# Editing a helical minibinder against TraJ

The target is the conjugal transfer transcriptional regulator TraJ, from Gammaproteobacteria.

Target sequence: MNKELNETRKNSTPIKVYCLRSEKENIESQARKAGMSVAKYLREVGQGYRITGIVDYECVRELAKINGDLGRLGGLLKLWLTNNIKTKNISSVTIRAVLNKIESNQNEIGRIMKDIVMRK

Starting binder: MDPERKRIYQAGLRRIQQSLRTNNGFIRQIRPVKNSSPEARELFAALLKRRRLLRGGIRRFTRILEEAEEEEAQ

In silico complex, binder last:
């Protein structure tokens, strides 16, 4: 009965893979693109799992960078709106419209990130 | 590429492109007054940084969609 034999990867016999240098470099490149260690990448590919996360991970990372910056930008815009010195060259109505567009786009990008991560 | 996933990436590209257009409009509005206060200068710098981020996202999404179409043509 295999009640988790308390097996860990370290206490299991490894599978040895002898590679030419070019093969090793290609495998390392593919694992890096997938955001995985080489060992994890090989385990997943070898078990027949489809590796689609290479593309999805990098896209989610780019969207996360874009959305992660929005909090600071929104804060700067709100501070400007509350400054009683007034920016006489740009109306507060215009700045508030900008904030609304930014928040709407942030919400839509967040939804796209969720859609990419959800693998149905 | 699965058609539904292709549509999701296309929607992502459109959203980033929309954000870039909006960001460029703000840059144009702020540039003449960027030195009118420390807040305006900081906002302008943030908009320039954000433009770089948005362009990077467009490049990534465009590349992925182009690669998917090349694979479909083979």
């Amino acid at each position: 009965m295999n009640k988790e034999l308390n097996e860990t990867r370290k206490n299991s016999t490894p599978i040895k893979v002898y590679c030419l240098r070019s093969e090793k470099e290609n495998i390392e490149s593919q694992a890096r693109k997938a955001g995985m260690s080489v060992a994890k990448y090989l385990r997943e590919v070898g078990q027949g799992y489809r590796i689609t996360g290479i593309v999805d991970y990098e896209c989610v990372r780019e969207l996360a960078k874009i959305n992660g910056d929005l909090g600071r930008l929104g804060g700067l815009l709100k501070l400007w709106l509350t400054n009683n010195i007034k920016t006489k060259n740009i109306s507060s109505v215009t700045i508030r419209a900008v904030l609304n567009k930014i928040e709407s786009n942030q919400n839509e990008i967040g939804r796209i990130m969720k859609d990419i991560v959800m693998r149905k | 590429m699965d058609p539904e996933r292709k549509r999701i990436y296309q929607a992502g590209l459109r959203r980033i492109q929309q954000s870039l257009r909006t960001n460029n409009g703000f840059i144009r509005q702020i540039r003449p007054v960027k030195n009118s206060s420390p807040e305006a200068r900081e906002l302008f710098a943030a908009l320039l940084k954000r433009r770089r981020l948005l362009r990077g996202g467009i490049r990534r999404f465009t590349r992925i969609l182009e690669e998917a179409e090349e694979e479909e043509a083979q």

Every structure and every effect on binding here is a computed prediction, not a measurement.

## The two helices opposite target Glu62 and Ile112

Round 1 puts proline in place of Gly56, in the binder's second helix, and is predicted to improve binding. Both residues only graze target Glu62. Elsewhere, binder Ser19 gains a hydrogen bond to target Asn105, while binder Arg60, Phe61 and Ile64 each lose some packing. Proline restricts the backbone and can bend a helix, so the benefit may come from a change in how the binder sits. This variant becomes the parent, the design on which further edits are made.

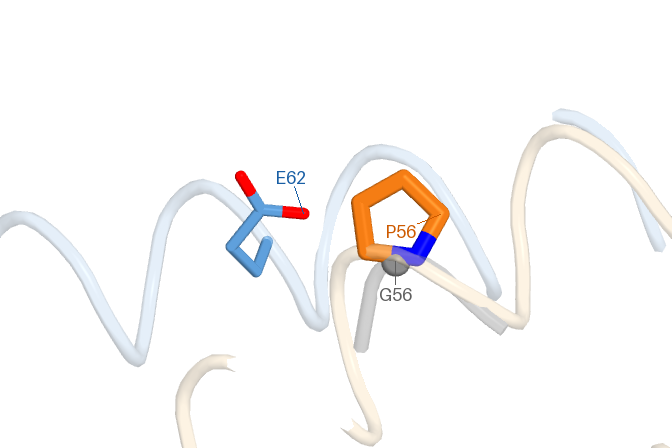
Proline in place of Gly56 near target Glu62, with the old binder laid onto the new pose, the old residue gray, the new one orange and target residues blue. Throughout, dashed lines are the polar contacts of just the one model drawn; a bond that most other predictions lack is treated as absent in the text.

In round 2, phenylalanine in place of Arg15, in the first helix, is predicted to impair binding severely. The parent's arginine lies against target Glu108 and Ile112, whereas the variant cannot be placed reliably on the target. A flexible chain with a positive tip plausibly suits these acidic and nonpolar neighbours better than a rigid ring.

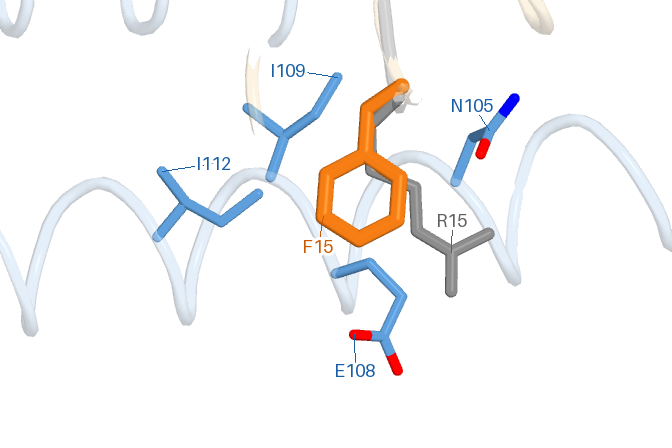
Phenylalanine in place of Arg15, laid onto the parent's pose beside target Glu108, Ile109 and Ile112.

Round 3 tries arginine in place of Glu71, late in the second helix, and predicted binding stays about the same. The glutamate has no consistent partner. The arginine reaches target Arg50, but both are positive, so repulsion may cancel the added packing. The edit is not kept.

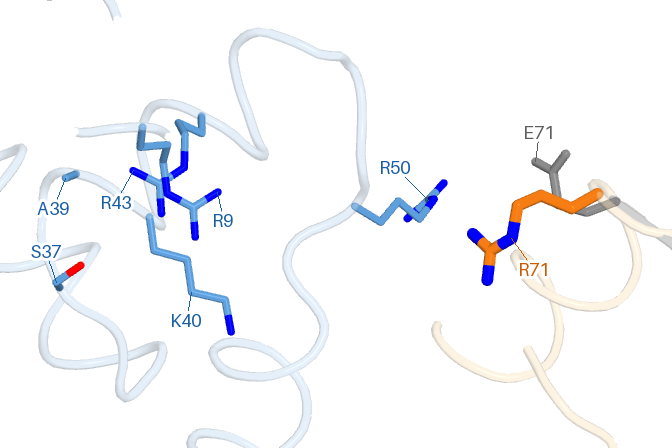
Arginine in place of Glu71, with target Lys40, Arg43 and Arg50.

Round 4 combines glutamate in place of Gly12 with valine in place of Arg15, and the pair is predicted to impair binding greatly. In the parent, these first-helix residues both face target Ile112, the glycine only brushing it. The variant yields no dependable complex. Crowding at position 12 or loss of the arginine's reach could be responsible.

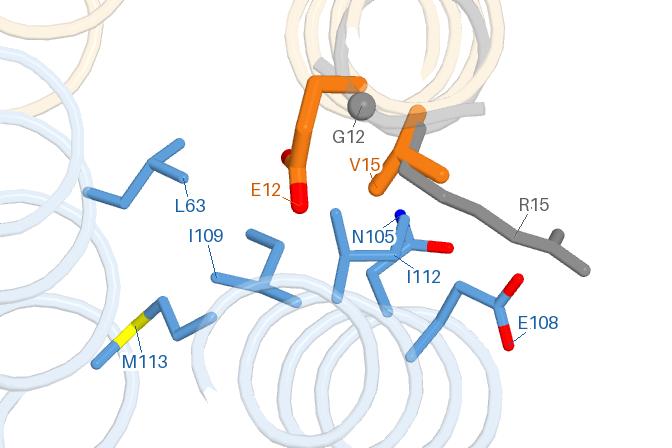
Glutamate in place of Gly12 and valine in place of Arg15, with target Leu63, Glu108 and Ile112.

Glutamate in place of Pro56, in round 5, is predicted to impair binding. The faint contact with target Glu62 disappears and the binder shifts. Binder Arg50 and Leu53 lose contacts with target Asp69, and binder Arg60 leaves target Cys59. Removing proline's constraint, or adding an acid near an acidic surface, may cause the movement. Proline stays.

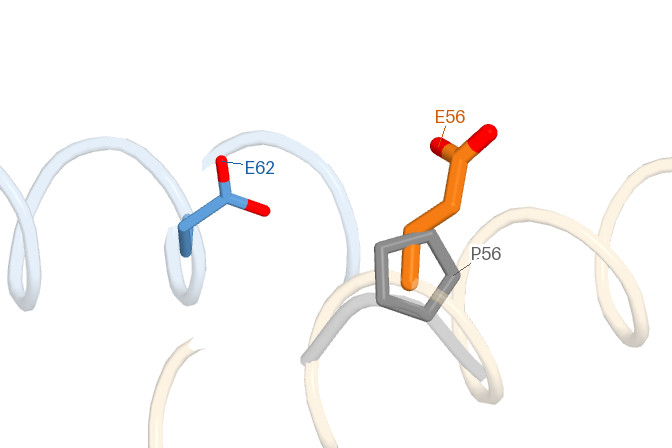
Glutamate in place of Pro56, with target Glu62.

## The ends of the interface, near target Trp80 and Asp56

Round 6 places glutamine in place of Ala40, early in the second helix, with little change in predicted binding. The longer side chain rests on target Trp80, which alanine hardly reaches, but binder Ile8 loses contact with target Ile116. The gain and loss may offset each other, and the parent keeps alanine.

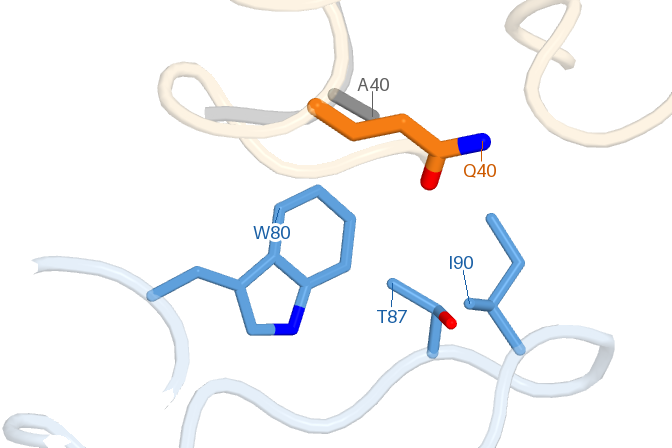
Glutamine in place of Ala40, with target Trp80, Thr87 and Ile90.

With tyrosine in place of Arg5 and valine in place of Glu42, round 7 is predicted to impair binding. Early in the first helix, Arg5's salt bridge to target Asp56 gives way to a tyrosine that lies against target Arg119 and hydrogen bonds to its backbone. In the second helix, valine preserves the contact with target Leu76, and binder Glu39 gains a salt bridge to target Lys86. The lost Asp56 pairing is a likely cost, though the two edits are not separated.

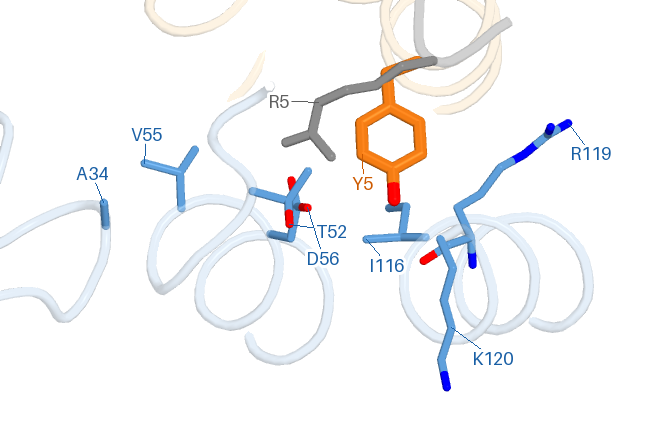
Tyrosine in place of Arg5, with target Asp56, Ile116 and Arg119.

Round 8 brings tyrosine in place of Arg15 and histidine in place of Gln18, which together are predicted to impair binding sharply. No trustworthy bound arrangement emerges. In the parent's first helix, Gln18 only skims target Asn105, while Arg15 leans on target Glu108 and Ile112. Round 2 makes the loss of arginine the stronger suspect, but histidine may contribute.

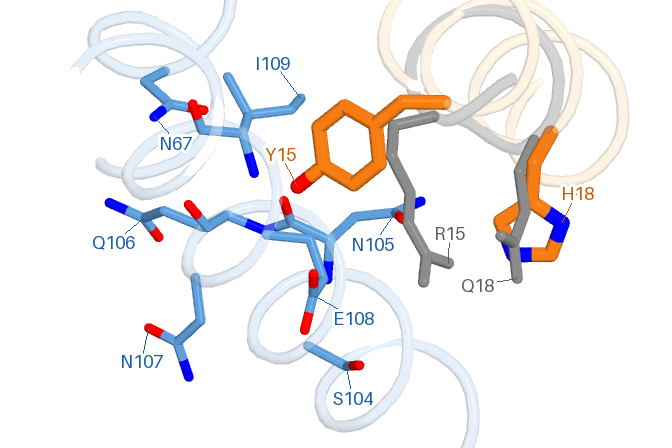
Tyrosine in place of Arg15 and histidine in place of Gln18, laid onto the parent's pose near target Asn105, Glu108 and Ile109.

In round 9, methionine in place of Arg5 and valine in place of Ile8 are predicted to impair binding. Valine retains the first helix's contacts with target Asp115 and Ile116. Methionine also settles against Ile116, but it has no charge to pair with target Asp56, and the binder moves. As in round 7, new packing seems a poor substitute for that salt bridge, although the smaller valine may share the blame.

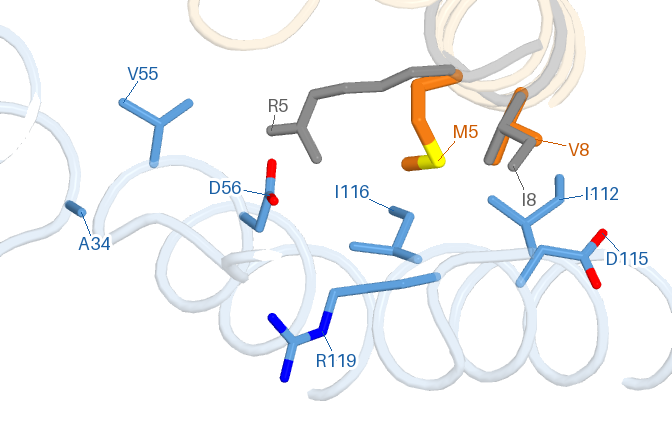
Methionine in place of Arg5 and valine in place of Ile8, with target Asp56, Asp115 and Ile116.

## The target's helical surface from Cys59 to Trp80

Round 10 tests methionine in place of Leu54, midway along the second helix, and is predicted to impair binding. Either side chain meets target Ile66. Binder Leu43 and Phe61 gain packing, but in the first helix Ile8 parts from target Ile116 and Ser19 loses its hydrogen bond to target Asn105. Leucine's branched shape may seat the two helices better.

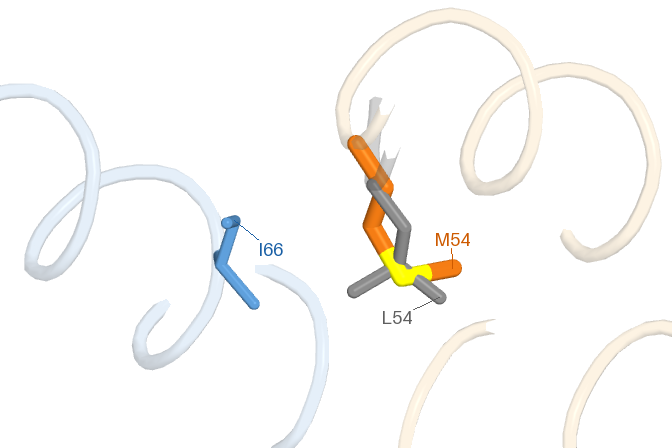
Methionine in place of Leu54, with target Ile66.

Tyrosine in place of Leu43 and isoleucine in place of Phe61, the edits of round 11, are predicted to impair binding heavily. In the parent's second helix, Leu43 nestles against target Leu77 and Trp80, and Phe61 covers target Cys59 and Leu63. The variant's placement is too uncertain to read contacts from. A bulkier residue at one hydrophobic patch or a shorter one at the other could spoil the fit.

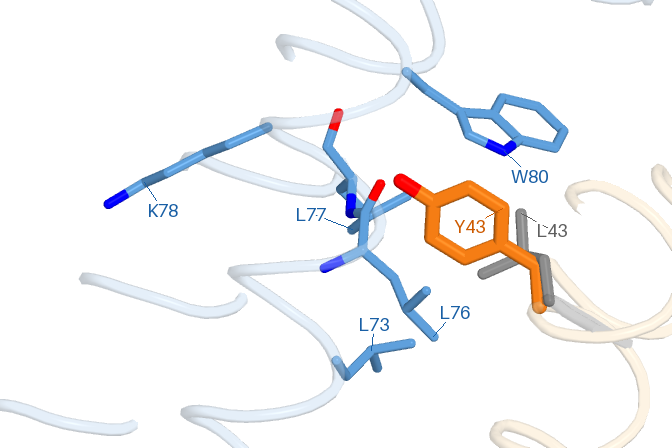
Tyrosine in place of Leu43, laid onto the parent's pose among target Leu73, Leu76, Leu77 and Trp80.

Round 12 pairs leucine in place of Tyr9 with alanine in place of Leu53, and this is predicted to impair binding. On the first helix, leucine meets target Ile116 but gives up tyrosine's hydrogen bond to target Asp56 and its packing with Cys59. On the second, alanine is too short to lie along target Lys65, Ile66 and Asp69. Binder Arg50 also loses its salt bridge to Asp69, while binder Glu42 gains one to target Arg72. Either edit could account for the decline.

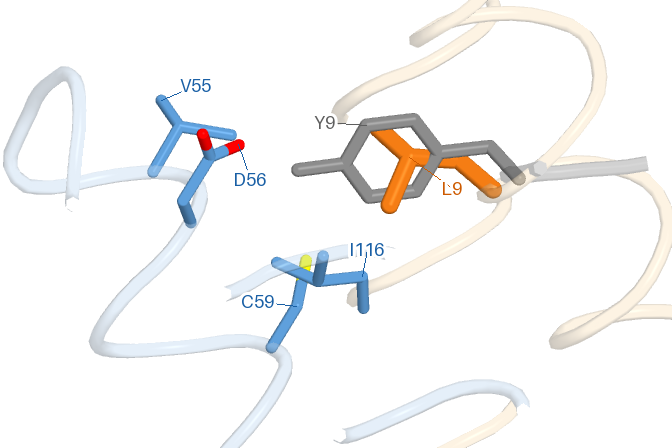
Leucine in place of Tyr9, with target Asp56, Cys59 and Ile116.

For round 13, histidine in place of Phe61 is predicted to impair binding strongly. Both rings touch target Cys59 and Leu63, so the contacts alone do not explain the result. Histidine is smaller and more polar, and burying its nitrogens against this nonpolar patch is probably costly.

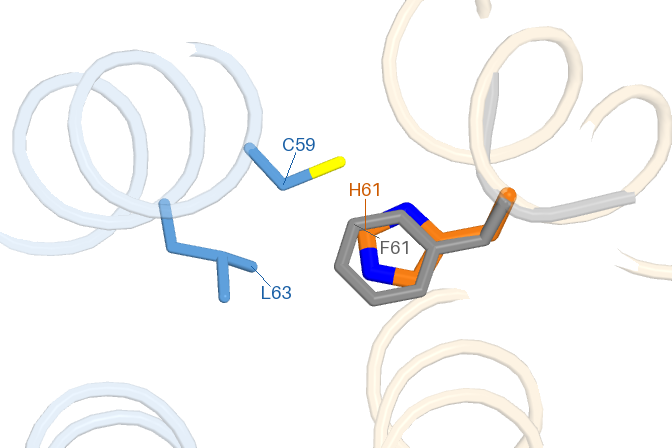
Histidine in place of Phe61, with target Cys59 and Leu63.

Round 14 introduces arginine in place of Ala11 and glycine in place of binder Arg50, and is predicted to improve binding substantially. On the first helix, Arg11 keeps alanine's contact with target Ile112 and adds a salt bridge to target Asp115. On the second, glycine surrenders a salt bridge to target Asp69, a hydrogen bond to the backbone of target Ile66 and packing with target Leu70. Binder Val33 and Leu43 newly reach target Lys88 and Leu76, respectively.

The new charge pair may outweigh the losses, or removing a bulky side chain may let the helices settle better. Neither edit is tested alone, and both carry forward in the new parent.

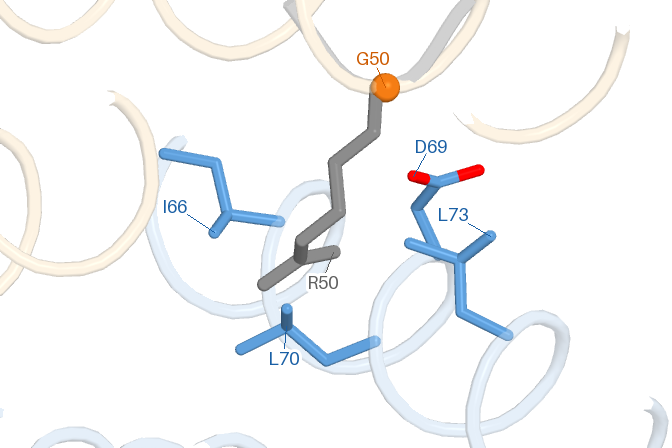
Glycine in place of binder Arg50, with target Ile66, Asp69, Leu70 and Leu73.

Lysine in place of Leu53 leaves predicted binding essentially unchanged in round 15. Lysine keeps the packing with target Asp69, adds a salt bridge to it and also lies against target Lys65. That neighbouring positive charge, or the cost of shedding water, may absorb the gain. The parent retains leucine.

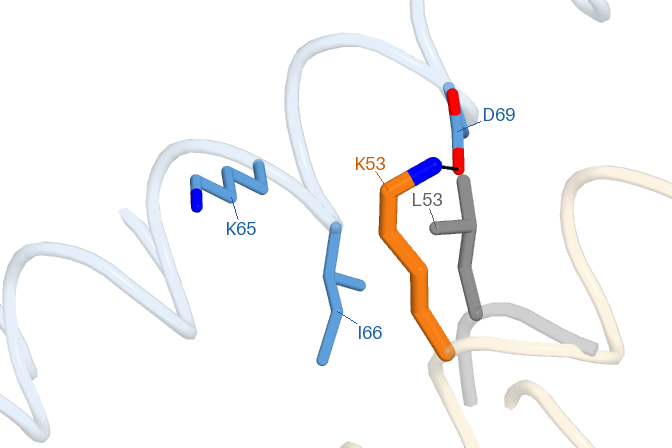
Lysine in place of Leu53, with target Lys65, Ile66 and Asp69.

## Around the target loops at Ile90 and Ile51

Round 16 uses tryptophan in place of Phe26 and isoleucine in place of Leu43, a combination predicted to impair binding markedly. On the first helix, Phe26 fits among target Leu77, Ile95 and Val98. Tryptophan keeps only Val98 of these and turns to target Ile90 and Thr94. Isoleucine loses target Leu76, binder Thr22 leaves target Lys101, and the binder's loop changes partners. Both replacements are hydrophobic, which suggests that shape matters here, without showing which edit costs more.

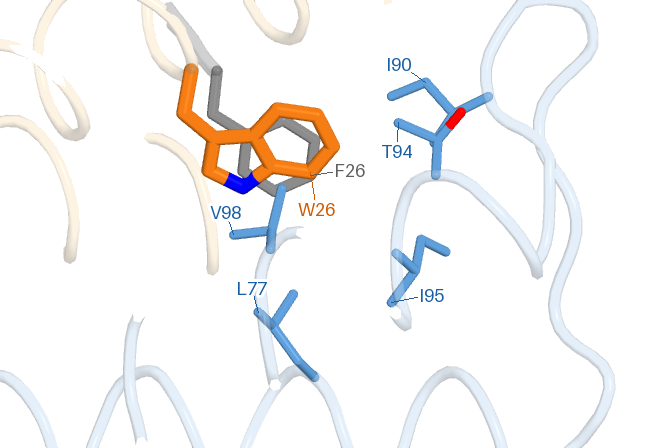
Tryptophan in place of Phe26, with target Leu77, Ile90, Thr94, Ile95 and Val98.

In round 17, phenylalanine in place of Arg5 is predicted to impair binding severely. Despite lying near the positive target Arg50, the parent's arginine forms a salt bridge with target Asp56 and a hydrogen bond to the backbone of target Ile51. The ring can make neither and finds no lasting partner, and binder Arg60 loses its salt bridge to target Glu62. This single edit supports the role for Arg5 suspected in rounds 7 and 9.

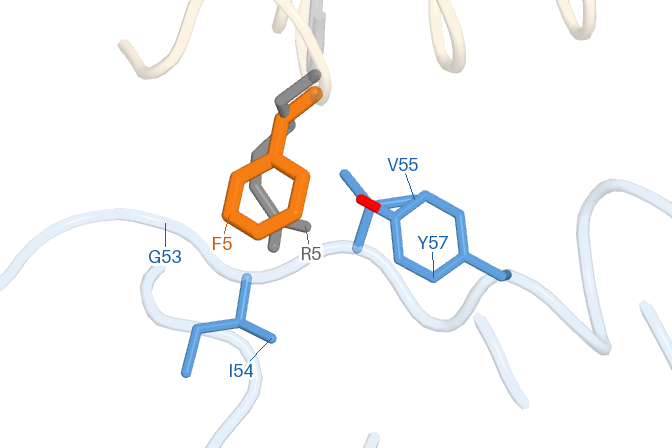
Phenylalanine in place of Arg5, with the old binder laid onto the new pose near target Gly53, Ile54, Val55 and Tyr57.

Round 18 sets glutamine in place of Val33, in the loop between the binder's helices, and predicted binding holds roughly level. Contact moves from target Thr87 and Lys88 to target Ile90, apparently an even exchange where two loops meet. Valine is retained.

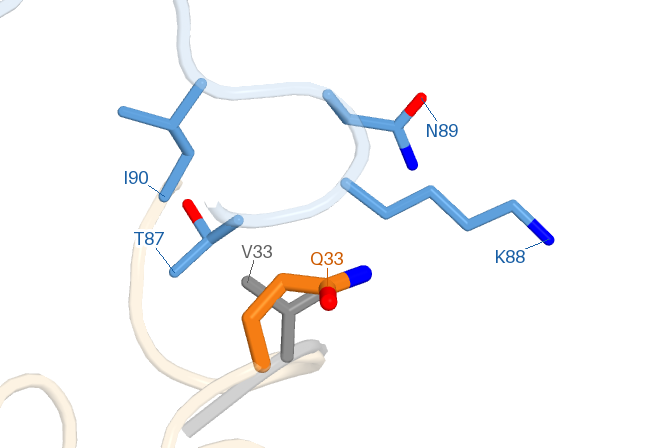
Glutamine in place of Val33, with target Thr87, Lys88 and Ile90.

With aspartate in place of Arg5, round 19 is predicted to impair binding greatly. The reversed charge forms salt bridges with target Arg50 and Arg119, but the links to target Asp56 and Ile51 vanish, and binder Arg60 again loses its bridge to target Glu62. The particular partners that arginine reaches appear to matter more than simply having salt bridges.

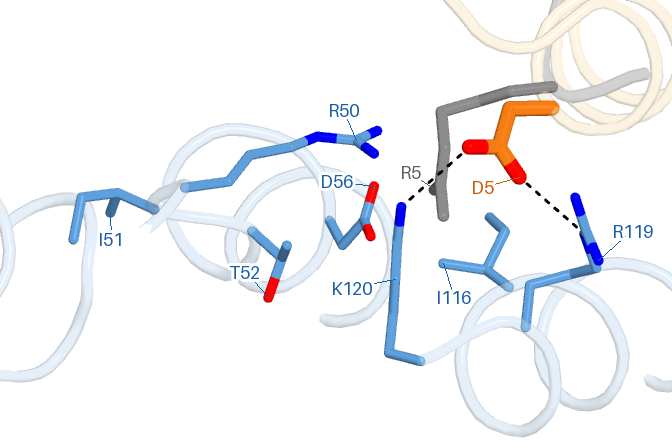
Aspartate in place of Arg5, with target Arg50, Ile51, Asp56 and Arg119.

## The whole interface

The best-ranked design comes from round 14. It carries arginine in place of Ala11, glycine in place of Arg50 and proline in place of Gly56, which together are predicted to improve binding greatly over the start.

Final binder: MDPERKRIYQRGLRRIQQSLRTNNGFIRQIRPVKNSSPEARELFAALLKGRRLLRPGIRRFTRILEEAEEEEAQ

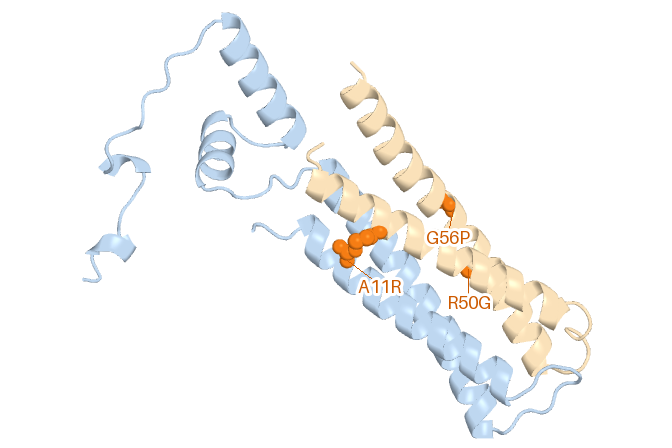
The final complex, with the target pale blue, the binder pale orange and the side chains that differ from the start as orange spheres.

On the binder's first helix, the predictions favor long, positive side chains facing TraJ's acidic residues. Arg5 pairs with target Asp56, Arg15 lies across target Glu108 and Ile112, and every variant replacing either ranks lower. Arg11 beside target Asp115 fits this pattern, though its support comes only jointly with binder Gly50.

For the target's hydrophobic patches, the predictions favor nonpolar side chains of particular shapes: binder Phe61 against target Cys59 and Leu63, and binder Leu54 against target Ile66. Paired edits suggest, less firmly, keeping binder Phe26 and Leu43 around target Leu77, binder Tyr9 for its hydrogen bond to target Asp56, and a long side chain at binder position 53. At binder position 56, proline ranks above glycine and glutamate despite making almost no contact.

The predictions argue against removing or reversing the charge at binder position 5, putting a ring at 15 or placing polar histidine at 61. Binder positions 33, 40 and 71 tolerate the replacements tried, but their new contacts bring no clear predicted gain.